The target is proline racemase.

Target sequence: MIYDAENTFLWQKDVASVGTGGIDSDVVYLGKGDAVQPLWLAVTVSAPLSDDATVTVETSEKETMAGKKTLGTFTLAKGERKLAAKLPVGVLGYVRVHVAAASGTLGAAKMNAVLVLDTDL

Starting nanobody, numbered sequentially along its chain: QVQLQESGGGLVQPGGSLRLSCAASGSTSGIDYMGWYRQPPGKQREWVATIDTGGDTYYADSVKGRFAISRDNAKNTVYLQMNDLKPEDTAVYYCNAISFFSDSWGQGTQVTVSS

Modelled complex:
């Protein structure tokens, strides 16, 4: 998989110390409204996580993410290596993900989180 | 689709070594991680090792220092060098490839460590 900043929330992100407070990804600009073709959130990890990871999709009219709204929350379950979910509707322009452990830390792993087109699935 | 073919399993004495190979074919350009799982007799499948596209490697604690994963990109082949083998390493070893689009598994190769 080749890195592309326009479609990437996290790339080889070290998540070893990510706890319940979580981390915010890079902000991706998609413009307002829904894509003509469905976009998918794809998350992969280099090793099984030590806890469930919640992946929350957030959107805002502002690049700073001020006034953010949650579009949806997904779970990459402990022990699983990937998550694929349709990007929820209602994008306000800017999008990011917030990744947090359910109760402990995610453990020694790297995480990729990207947007892909439905035809790639 | 990604197709995975393991080889190199067998019977070995404690303290011995084996090298497993996993040849990948098909749509390999989208793979994020390749690696190995194993299923000991009567137990759940457990993660062993991963190699990413950048060549970084990750290991389960039970095999660190004894096993080494590597990759030959020209051959689309991943190797697991298993040294200082112990009876508890006895398992069916499965090659695994993870992409955003699919989670592919080989058929498994038996490793038996017994005197």
């Amino acid at each position: 998989m080749i890195y592309d900043a326009e479609n990437t929330f996290l790339w080889q992100k070290d998540v070893a110390s990510v706890g319940t407070g979580g981390i915010d990804s890079d902000v991706v600009y998609l413009g307002k409204g829904d894509a003509v073709q469905p976009l998918w959130l794809a998350v992969t990890v280099s090793a099984p996580l030590s806890d469930d990871a919640t992946v929350t999709v957030e959107t805002s009219e502002k690049e700073t993410m001020a006034g953010k709204k949650t579009l949806g929350t997904f779970t990459l379950a402990k022990g699983e290596r990937k998550l694929a979910a349709k990007l929820p509707v209602g994008v306000l322009g800017y999008v990011r993900v917030h990744v947090a452990a359910a109760s402990g830390t995610l453990g020694a792993a790297k995480m990729n989180a990207v947007l892909v087109l439905d035809t790639d699935l | 689709q990604v197709q995975l073919q393991e080889s190199g399993g067998g019977l070995v004495q404690p303290g011995g070594s084996l090298r497993l190979s996993c040849a990948a074919s098909g749509s390999t350009s989208g793979i994020d991680y390749m690696g190995w799982y194993r299923q000991p007799p009567g137990k759940q499948r457990e993660w062993v090792a991963t190699i990413d596209t950048g060549g970084d490697t990750y290991y389960a604690d039970s095999v660190k220092g004894r096993f080494a994963i590597s990759r030959d990109n020209a051959k689309n082949t991943v190797y697991l060098q298993m040294n200082d083998l112990k009876p508890e390493d006895t398992a069916v070893y499965y090659c695994n490839a993870i992409s955003f689009f699919s989670d592919s598994w080989g058929q498994g190769t038996q490793v038996t460590v017994s005197s």

All structures and effects described here come from computation, and none from experiment.

Do Tyr33Gln and Phe101Trp render the binder less effective at binding the target? Yes, it is predicted to be less effective, so the starting design remains the current lead. In CDR1, Tyr33 lies against the target's Thr44, Val45 and Ser46 and hydrogen-bonds to the Lys110 backbone. Glutamine trades this for hydrogen bonds to Arg81 and the Val45 backbone. In CDR3, Trp101 still meets the target's Val116 and Leu121 but exchanges Asp120 for Asp118. Either replacement could be responsible.

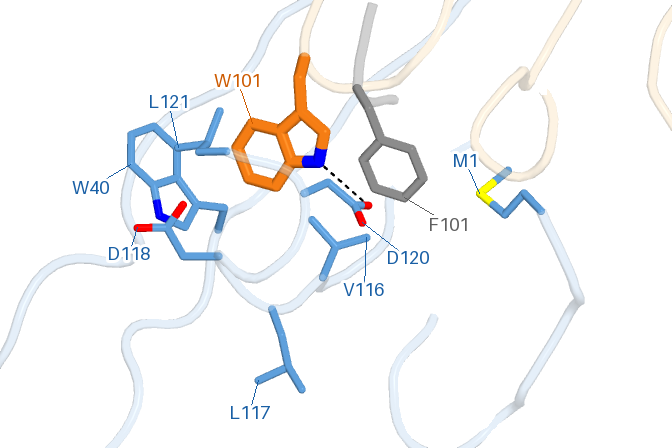
Phe101Trp, with the old side chain in gray, the new one in orange, and target residues including Val116, Asp118 and Leu121 in blue. Only one of the repeated predictions is pictured each time, with dashes for its possible hydrogen bonds; some don't hold up in repeat predictions, and the text doesn't count them.

If the Asp32Leu variant were made, would it lose grip on the target? No, its grip is predicted to tighten, and it becomes the current lead. Leucine gives up this CDR1 position's hydrogen bond to the target's Thr44 but still rests against it. The binder's Tyr33 gains a hydrogen bond to target Asn112, while its Tyr58 and Phe100 reach target Ala47 and Tyr3, respectively. A nonpolar side chain may be easier to bury here than a charged one.

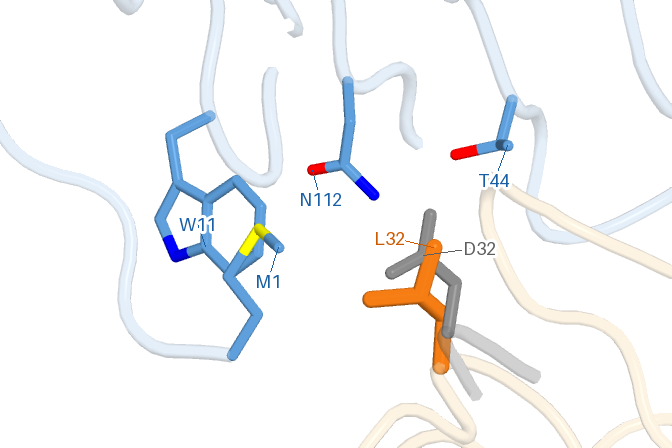
Asp32Leu beside the target's Trp11, Thr44 and Asn112.

Would Tyr33Pro with Thr50Glu hurt the binder's grip? Yes, predicted binding weakens greatly, and the pair is dropped. In the current lead, Tyr33 contacts the target's Val45, Ser46 and Asn112, and Thr50 in CDR2 hydrogen-bonds to target Arg81 and the Ser46 backbone. The variant cannot be placed reliably, so its contacts are unknown. Proline may distort the loop, or glutamate may crowd a small site.

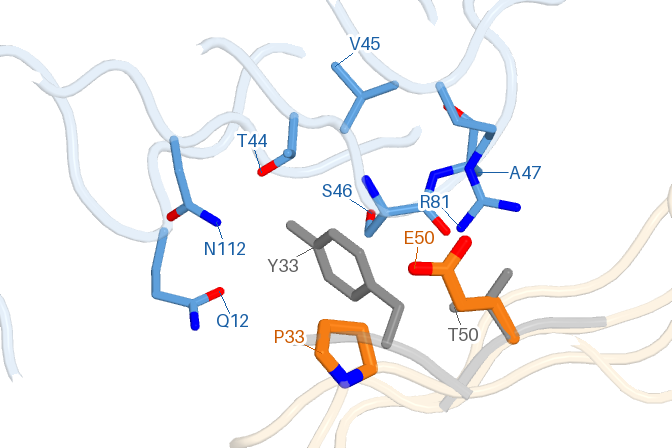
Tyr33Pro and Thr50Glu overlaid on the earlier design's pose, near the target's Val45, Ser46, Arg81 and Asn112.

Does Ile98Leu make the binder less effective? No, it is predicted to be about equally effective, and the current lead keeps isoleucine. Both isomers sit in CDR3 against the target's Arg81 and Lys82, whose long side chains offer nonpolar surface. The binder's Thr50 loses its hydrogen bond to that arginine and its Asp103 loses a salt bridge to that lysine, at little apparent net cost.

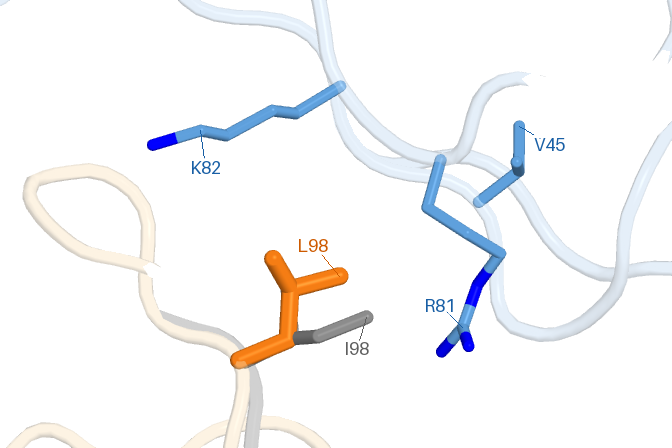
Ile98Leu with the target's Val45, Arg81 and Lys82.

Would a variant carrying Thr53Ser and Phe101Arg lose grip? No, its modelled grip stays about the same, and neither replacement is kept. Position 53 in CDR2 only grazes the target's Gln12 either way. Arg101 loses phenylalanine's contact with target Met1 but stays against Asp120 and Leu121 and hydrogen-bonds to the Thr119 backbone. New hydrogen bonds from the binder's backbone at Ser99 and Phe100 to target Lys82 may help offset the missing ring.

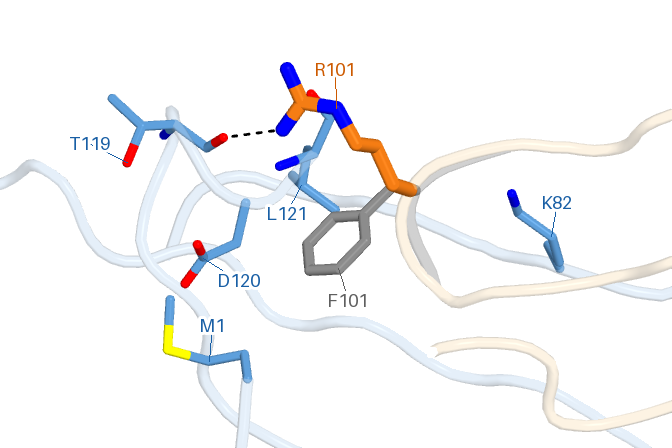
Phe101Arg near the target's Met1, Thr119, Asp120 and Leu121.

Would combining Asp56Glu, Ile98Lys and Phe100Lys hurt the grip? Yes, binding is expected to weaken sharply, and the current lead stands. Beforehand, Asp56 in CDR2 pairs with target Lys110, Ile98 lies against target Arg81 and Lys82, and Phe100 in CDR3 nestles among the target's Tyr3, Trp11, Ala42, Thr44, Asn112 and Val114. No dependable bound arrangement emerges afterward. Plausibly, one lysine faces like charges while the other brings charge into a largely nonpolar pocket.

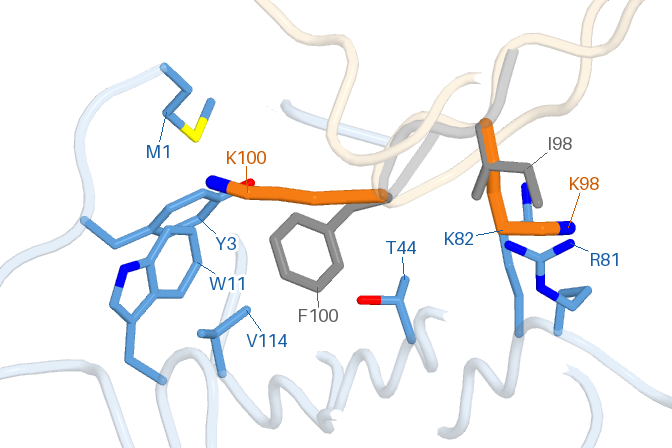
Phe100Lys and Ile98Lys superimposed on the earlier design's pose, with the target's Tyr3, Trp11, Arg81 and Lys82.

Do Ser102His and Asp103Glu render the binder less effective? No, it is predicted to be more effective, and both CDR3 replacements enter the current lead. Ser102 uses its backbone to bond to target Lys82, whereas histidine hydrogen-bonds to the target's backbone at Thr119 and Asp120. Glu103 gives up aspartate's salt bridge and merely brushes target Lys82. The binder's Phe101 leaves target Asp120 and gains Trp40 and Ala84, suggesting a better-seated loop, though neither replacement can be credited alone.

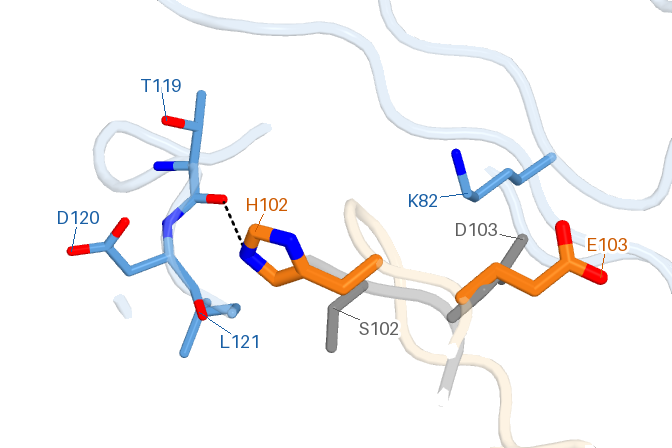
Ser102His and Asp103Glu beside the target's Lys82, Thr119 and Asp120.

If Asp56Glu were made alone, would the binder lose grip? No, its computed grip is essentially unchanged, and aspartate stays. The longer acid preserves the salt bridge to the target's Lys110, probably because both side chains can flex. The binder's Tyr33 loses a hydrogen bond to the target's Ser46 backbone without evident penalty.

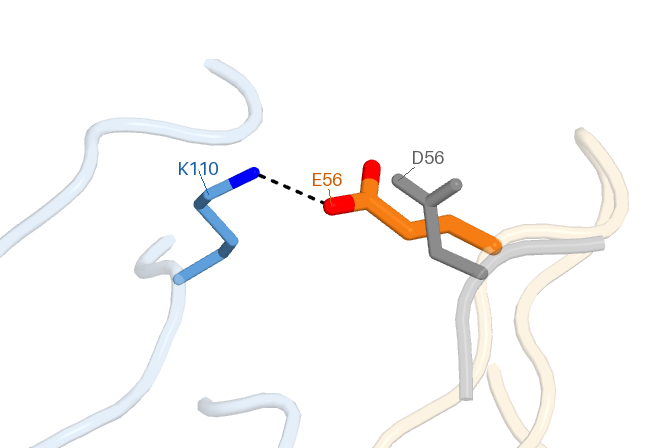
Asp56Glu and the target's Lys110.

Would Leu32Phe with Phe100Lys hurt the binder's grip? Yes, it would greatly weaken predicted binding, so both are discarded. Phe32 keeps target Thr44 and adds Trp11. Lys100, however, abandons the whole pocket that held the ring and rests on target Val116, while the binder's Tyr33 loses its bond to target Asn112. New contacts elsewhere do not compensate. The vacated pocket is the likeliest cause, although this step does not isolate it.

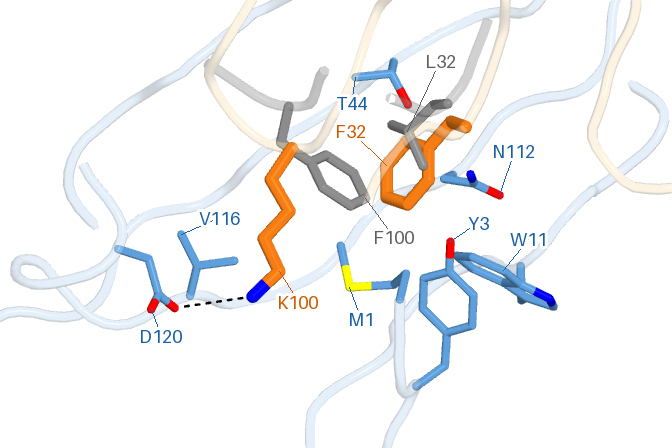
Phe100Lys and Leu32Phe among the target's Tyr3, Trp11, Thr44 and Val116.

Do Ser99Asp and Phe101Met make the binder less effective? Yes, modelled binding is weaker, and the current lead is unchanged. Ser99 in CDR3 hydrogen-bonds to the target's Leu121 backbone, whereas aspartate, lacking a hydroxyl donor, only skims Thr44 and Lys82. Met101 retains the target's Trp40, Val116 and Leu121 but loses Ala84 and Thr119, and its backbone bonds to Lys82 instead of Leu121. Both changes may loosen the loop from the target's chain end.

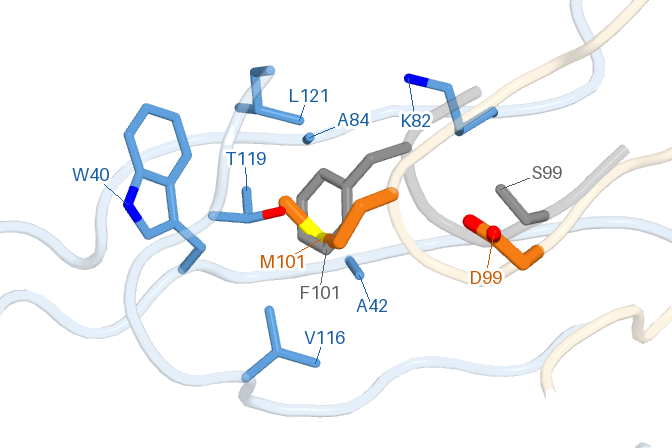
Phe101Met and Ser99Asp with the target's Trp40, Lys82, Ala84 and Leu121.

If Ile98Asp, His102Thr and Glu103Asp were made together, would the binder lose grip? Yes, its predicted grip loosens drastically, and none is carried forward. Asp98 forms salt bridges with target Arg81 and Lys82, and Asp103 also pairs with that lysine. Thr102 trades histidine's bonds to target Thr119 and Asp120 for bonds to Lys82 and Leu121. The added charge pairs may not repay the cost of stripping water from an acid where isoleucine sat.

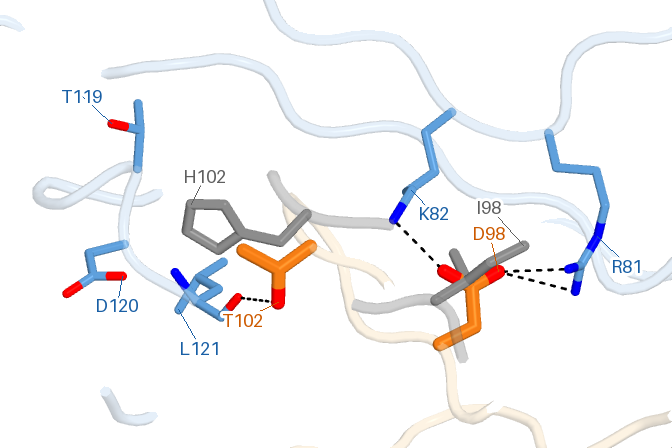
His102Thr and Ile98Asp near the target's Arg81, Lys82, Asp120 and Leu121.

Would Phe101Leu alone hurt the grip? Yes, it is expected to weaken binding, so phenylalanine stays. Leucine touches the target's Val116, Asp118 and Leu121 but loses Trp40, Ala84, Thr119 and the backbone pairing with Leu121. The binder's Phe100 also slips off target Thr44. Nonpolar character alone seems insufficient. Reach may matter, which would fit the earlier tolerance of a long arginine.

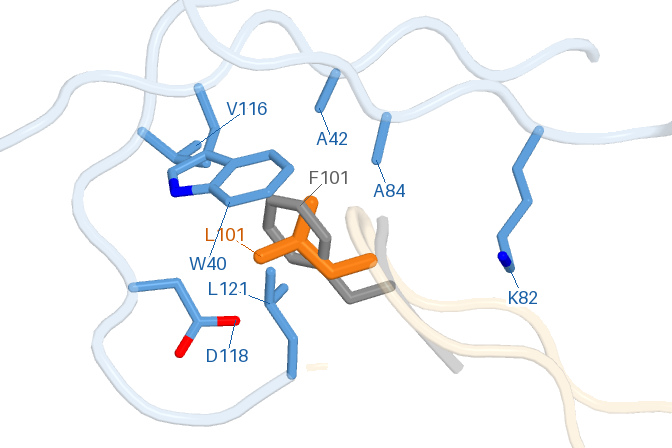
Phe101Leu among the target's Trp40, Ala84, Val116 and Leu121.

Do Tyr33Arg, Thr50Ala and Asp56Asn render the binder less effective? Yes, it is predicted to be far less effective, and all are set aside. With no trustworthy placement of the variant, only the old contacts offer clues. Alanine cannot make threonine's side-chain hydrogen bonds around target Ser46 and Arg81, and asparagine cannot form a salt bridge with target Lys110. Arg33 replaces a well-packed ring with positive charge near those basic residues.

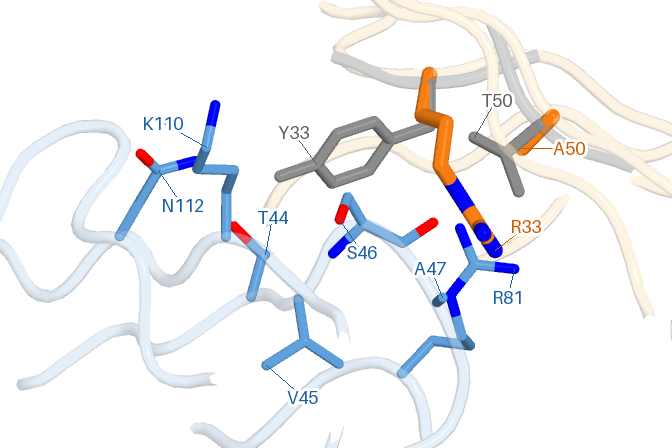
Tyr33Arg and Thr50Ala laid over the earlier design's pose, with the target's Ser46, Arg81, Lys110 and Asn112.

Would a variant with Ile31Val, Tyr58Trp and Ile98Leu lose grip? No, its computed grip tightens, making it the current lead. In CDR2, Trp58 keeps tyrosine's contacts with target Ser46 and Lys110, extends to Ala47 and adds a hydrogen bond to Ser46. Leu98 meets target Lys82 as well as Arg81, while position 31 in CDR1 has no lasting contact either way. The larger ring is a plausible contributor, since Ile98Leu was neutral earlier, but it is not tested alone.

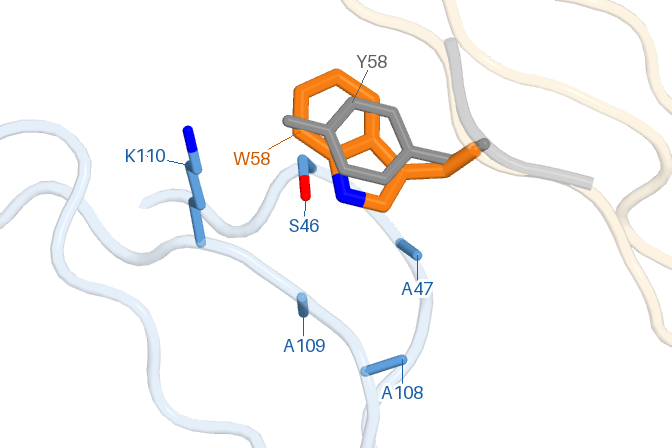
Tyr58Trp beside the target's Ser46, Ala47 and Lys110.

Would Leu32Gly, Tyr33Phe and Glu103Asp hurt the binder's grip? Yes, predicted binding falls steeply, and the current lead holds. Gly32 loses contact with target Thr44. Phe33 still lies along target Val45 and Ser46 but lacks the hydroxyl to bond to Asn112. Position 103 remains at the fringe of target Lys82. The binder's Phe100 also loses target Tyr3 and Trp11, suggesting that CDR1 helps hold this ring in place.

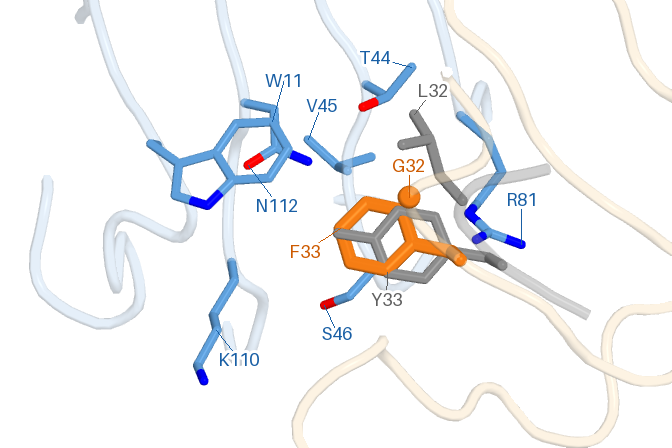
Tyr33Phe and Leu32Gly with the target's Trp11, Thr44, Ser46 and Asn112.

Do Leu98Asp and His102Ser make the binder less effective? Yes, modelled binding is much weaker, and neither is retained. Asp98 again swaps nonpolar contact for salt bridges with target Arg81 and Lys82. Ser102 bonds through its backbone to target Lys82, giving up Thr119 and Asp120, and the binder's Ser99 and Phe101 lose their hydrogen bonds to target Leu121. Aspartate looks poorly suited to position 98, although both steps that introduce it also change position 102.

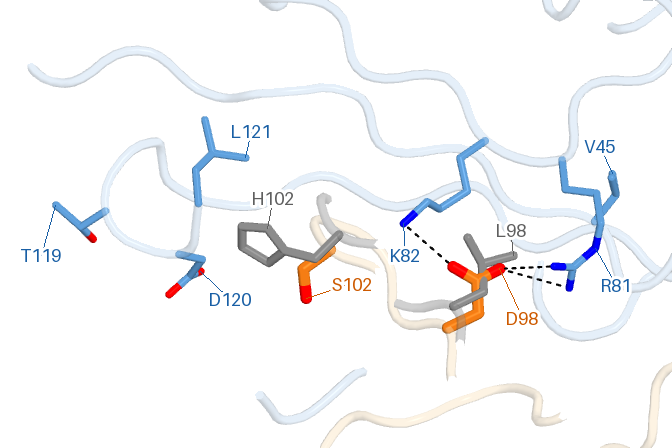
Leu98Asp and His102Ser near the target's Arg81, Lys82, Thr119 and Asp120.

If the His102Phe variant were made, would it lose grip? No, its predicted grip stays about level, and histidine remains. Phenylalanine forfeits the bonds to the target's Thr119 and Asp120 backbone and hardly reaches Lys82. The binder's Phe101 shifts from target Trp40 and Ala42 to Met1 and Asp120. The contacts do not explain why this costs so little, but histidine's bonds appear dispensable.

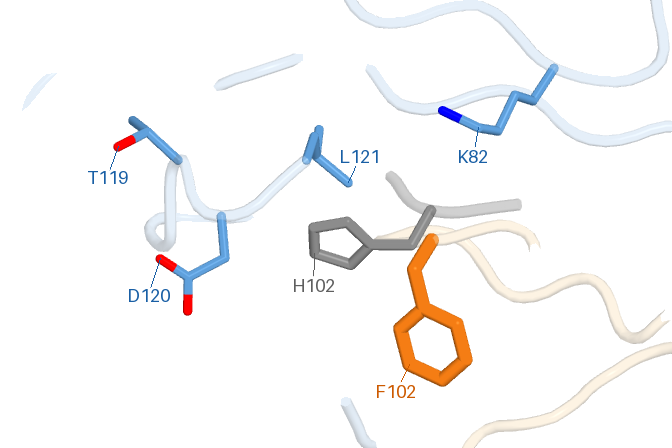
His102Phe with the target's Lys82, Thr119, Asp120 and Leu121.

Would Asp56Asn hurt the binder's grip? No, binding is expected to hold steady, and the current lead keeps aspartate. The neutral amide loses the salt bridge to target Lys110 and finds no stable partner. That charge pair seems to add little, perhaps because water competes for both groups.

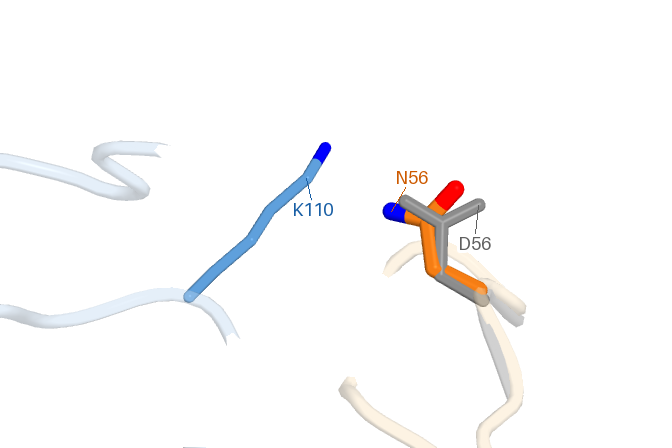
Asp56Asn and the target's Lys110.

The best design overall carries Ile31Val, Asp32Leu, Tyr58Trp, Ile98Leu, Ser102His and Asp103Glu. It is predicted to bind far better than the starting nanobody, with a confidently modelled interface.

Its sequence: QVQLQESGGGLVQPGGSLRLSCAASGSTSGVLYMGWYRQPPGKQREWVATIDTGGDTWYADSVKGRFAISRDNAKNTVYLQMNDLKPEDTAVYYCNALSFFHESWGQGTQVTVSS

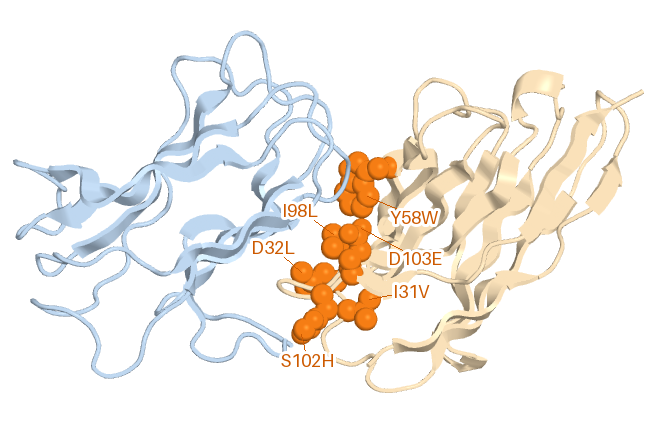
The whole final complex, with the target in pale blue, the binder in pale orange and the side chains that differ from the start as orange spheres.

What does this target want from a binder? The predictions favor an aromatic core in CDR3, with Phe100 in the pocket around the target's Tyr3, Trp11 and Val114, and Phe101 against the target's Trp40, Ala84, Val116 and Leu121. Along the target's stretch from Thr44 to Ala47, they favor leucine at binder position 32, tyrosine at 33, threonine at 50 and a large aromatic at 58, though only the leucine is tested alone. The binder's framework residues Tyr37 and Trp47 also make contact but are never varied.

Binder position 98 fares best with leucine or isoleucine, despite its positively charged neighbors on the target. There is more freedom at binder position 56, which accepts aspartate, glutamate or asparagine, and at 102, which accepts histidine or phenylalanine. The predictions disfavor leucine at 101, along with combinations that put charge at 98 or 100 or remove Tyr33. Overall, they favor well-fitted nonpolar and aromatic side chains over additional salt bridges.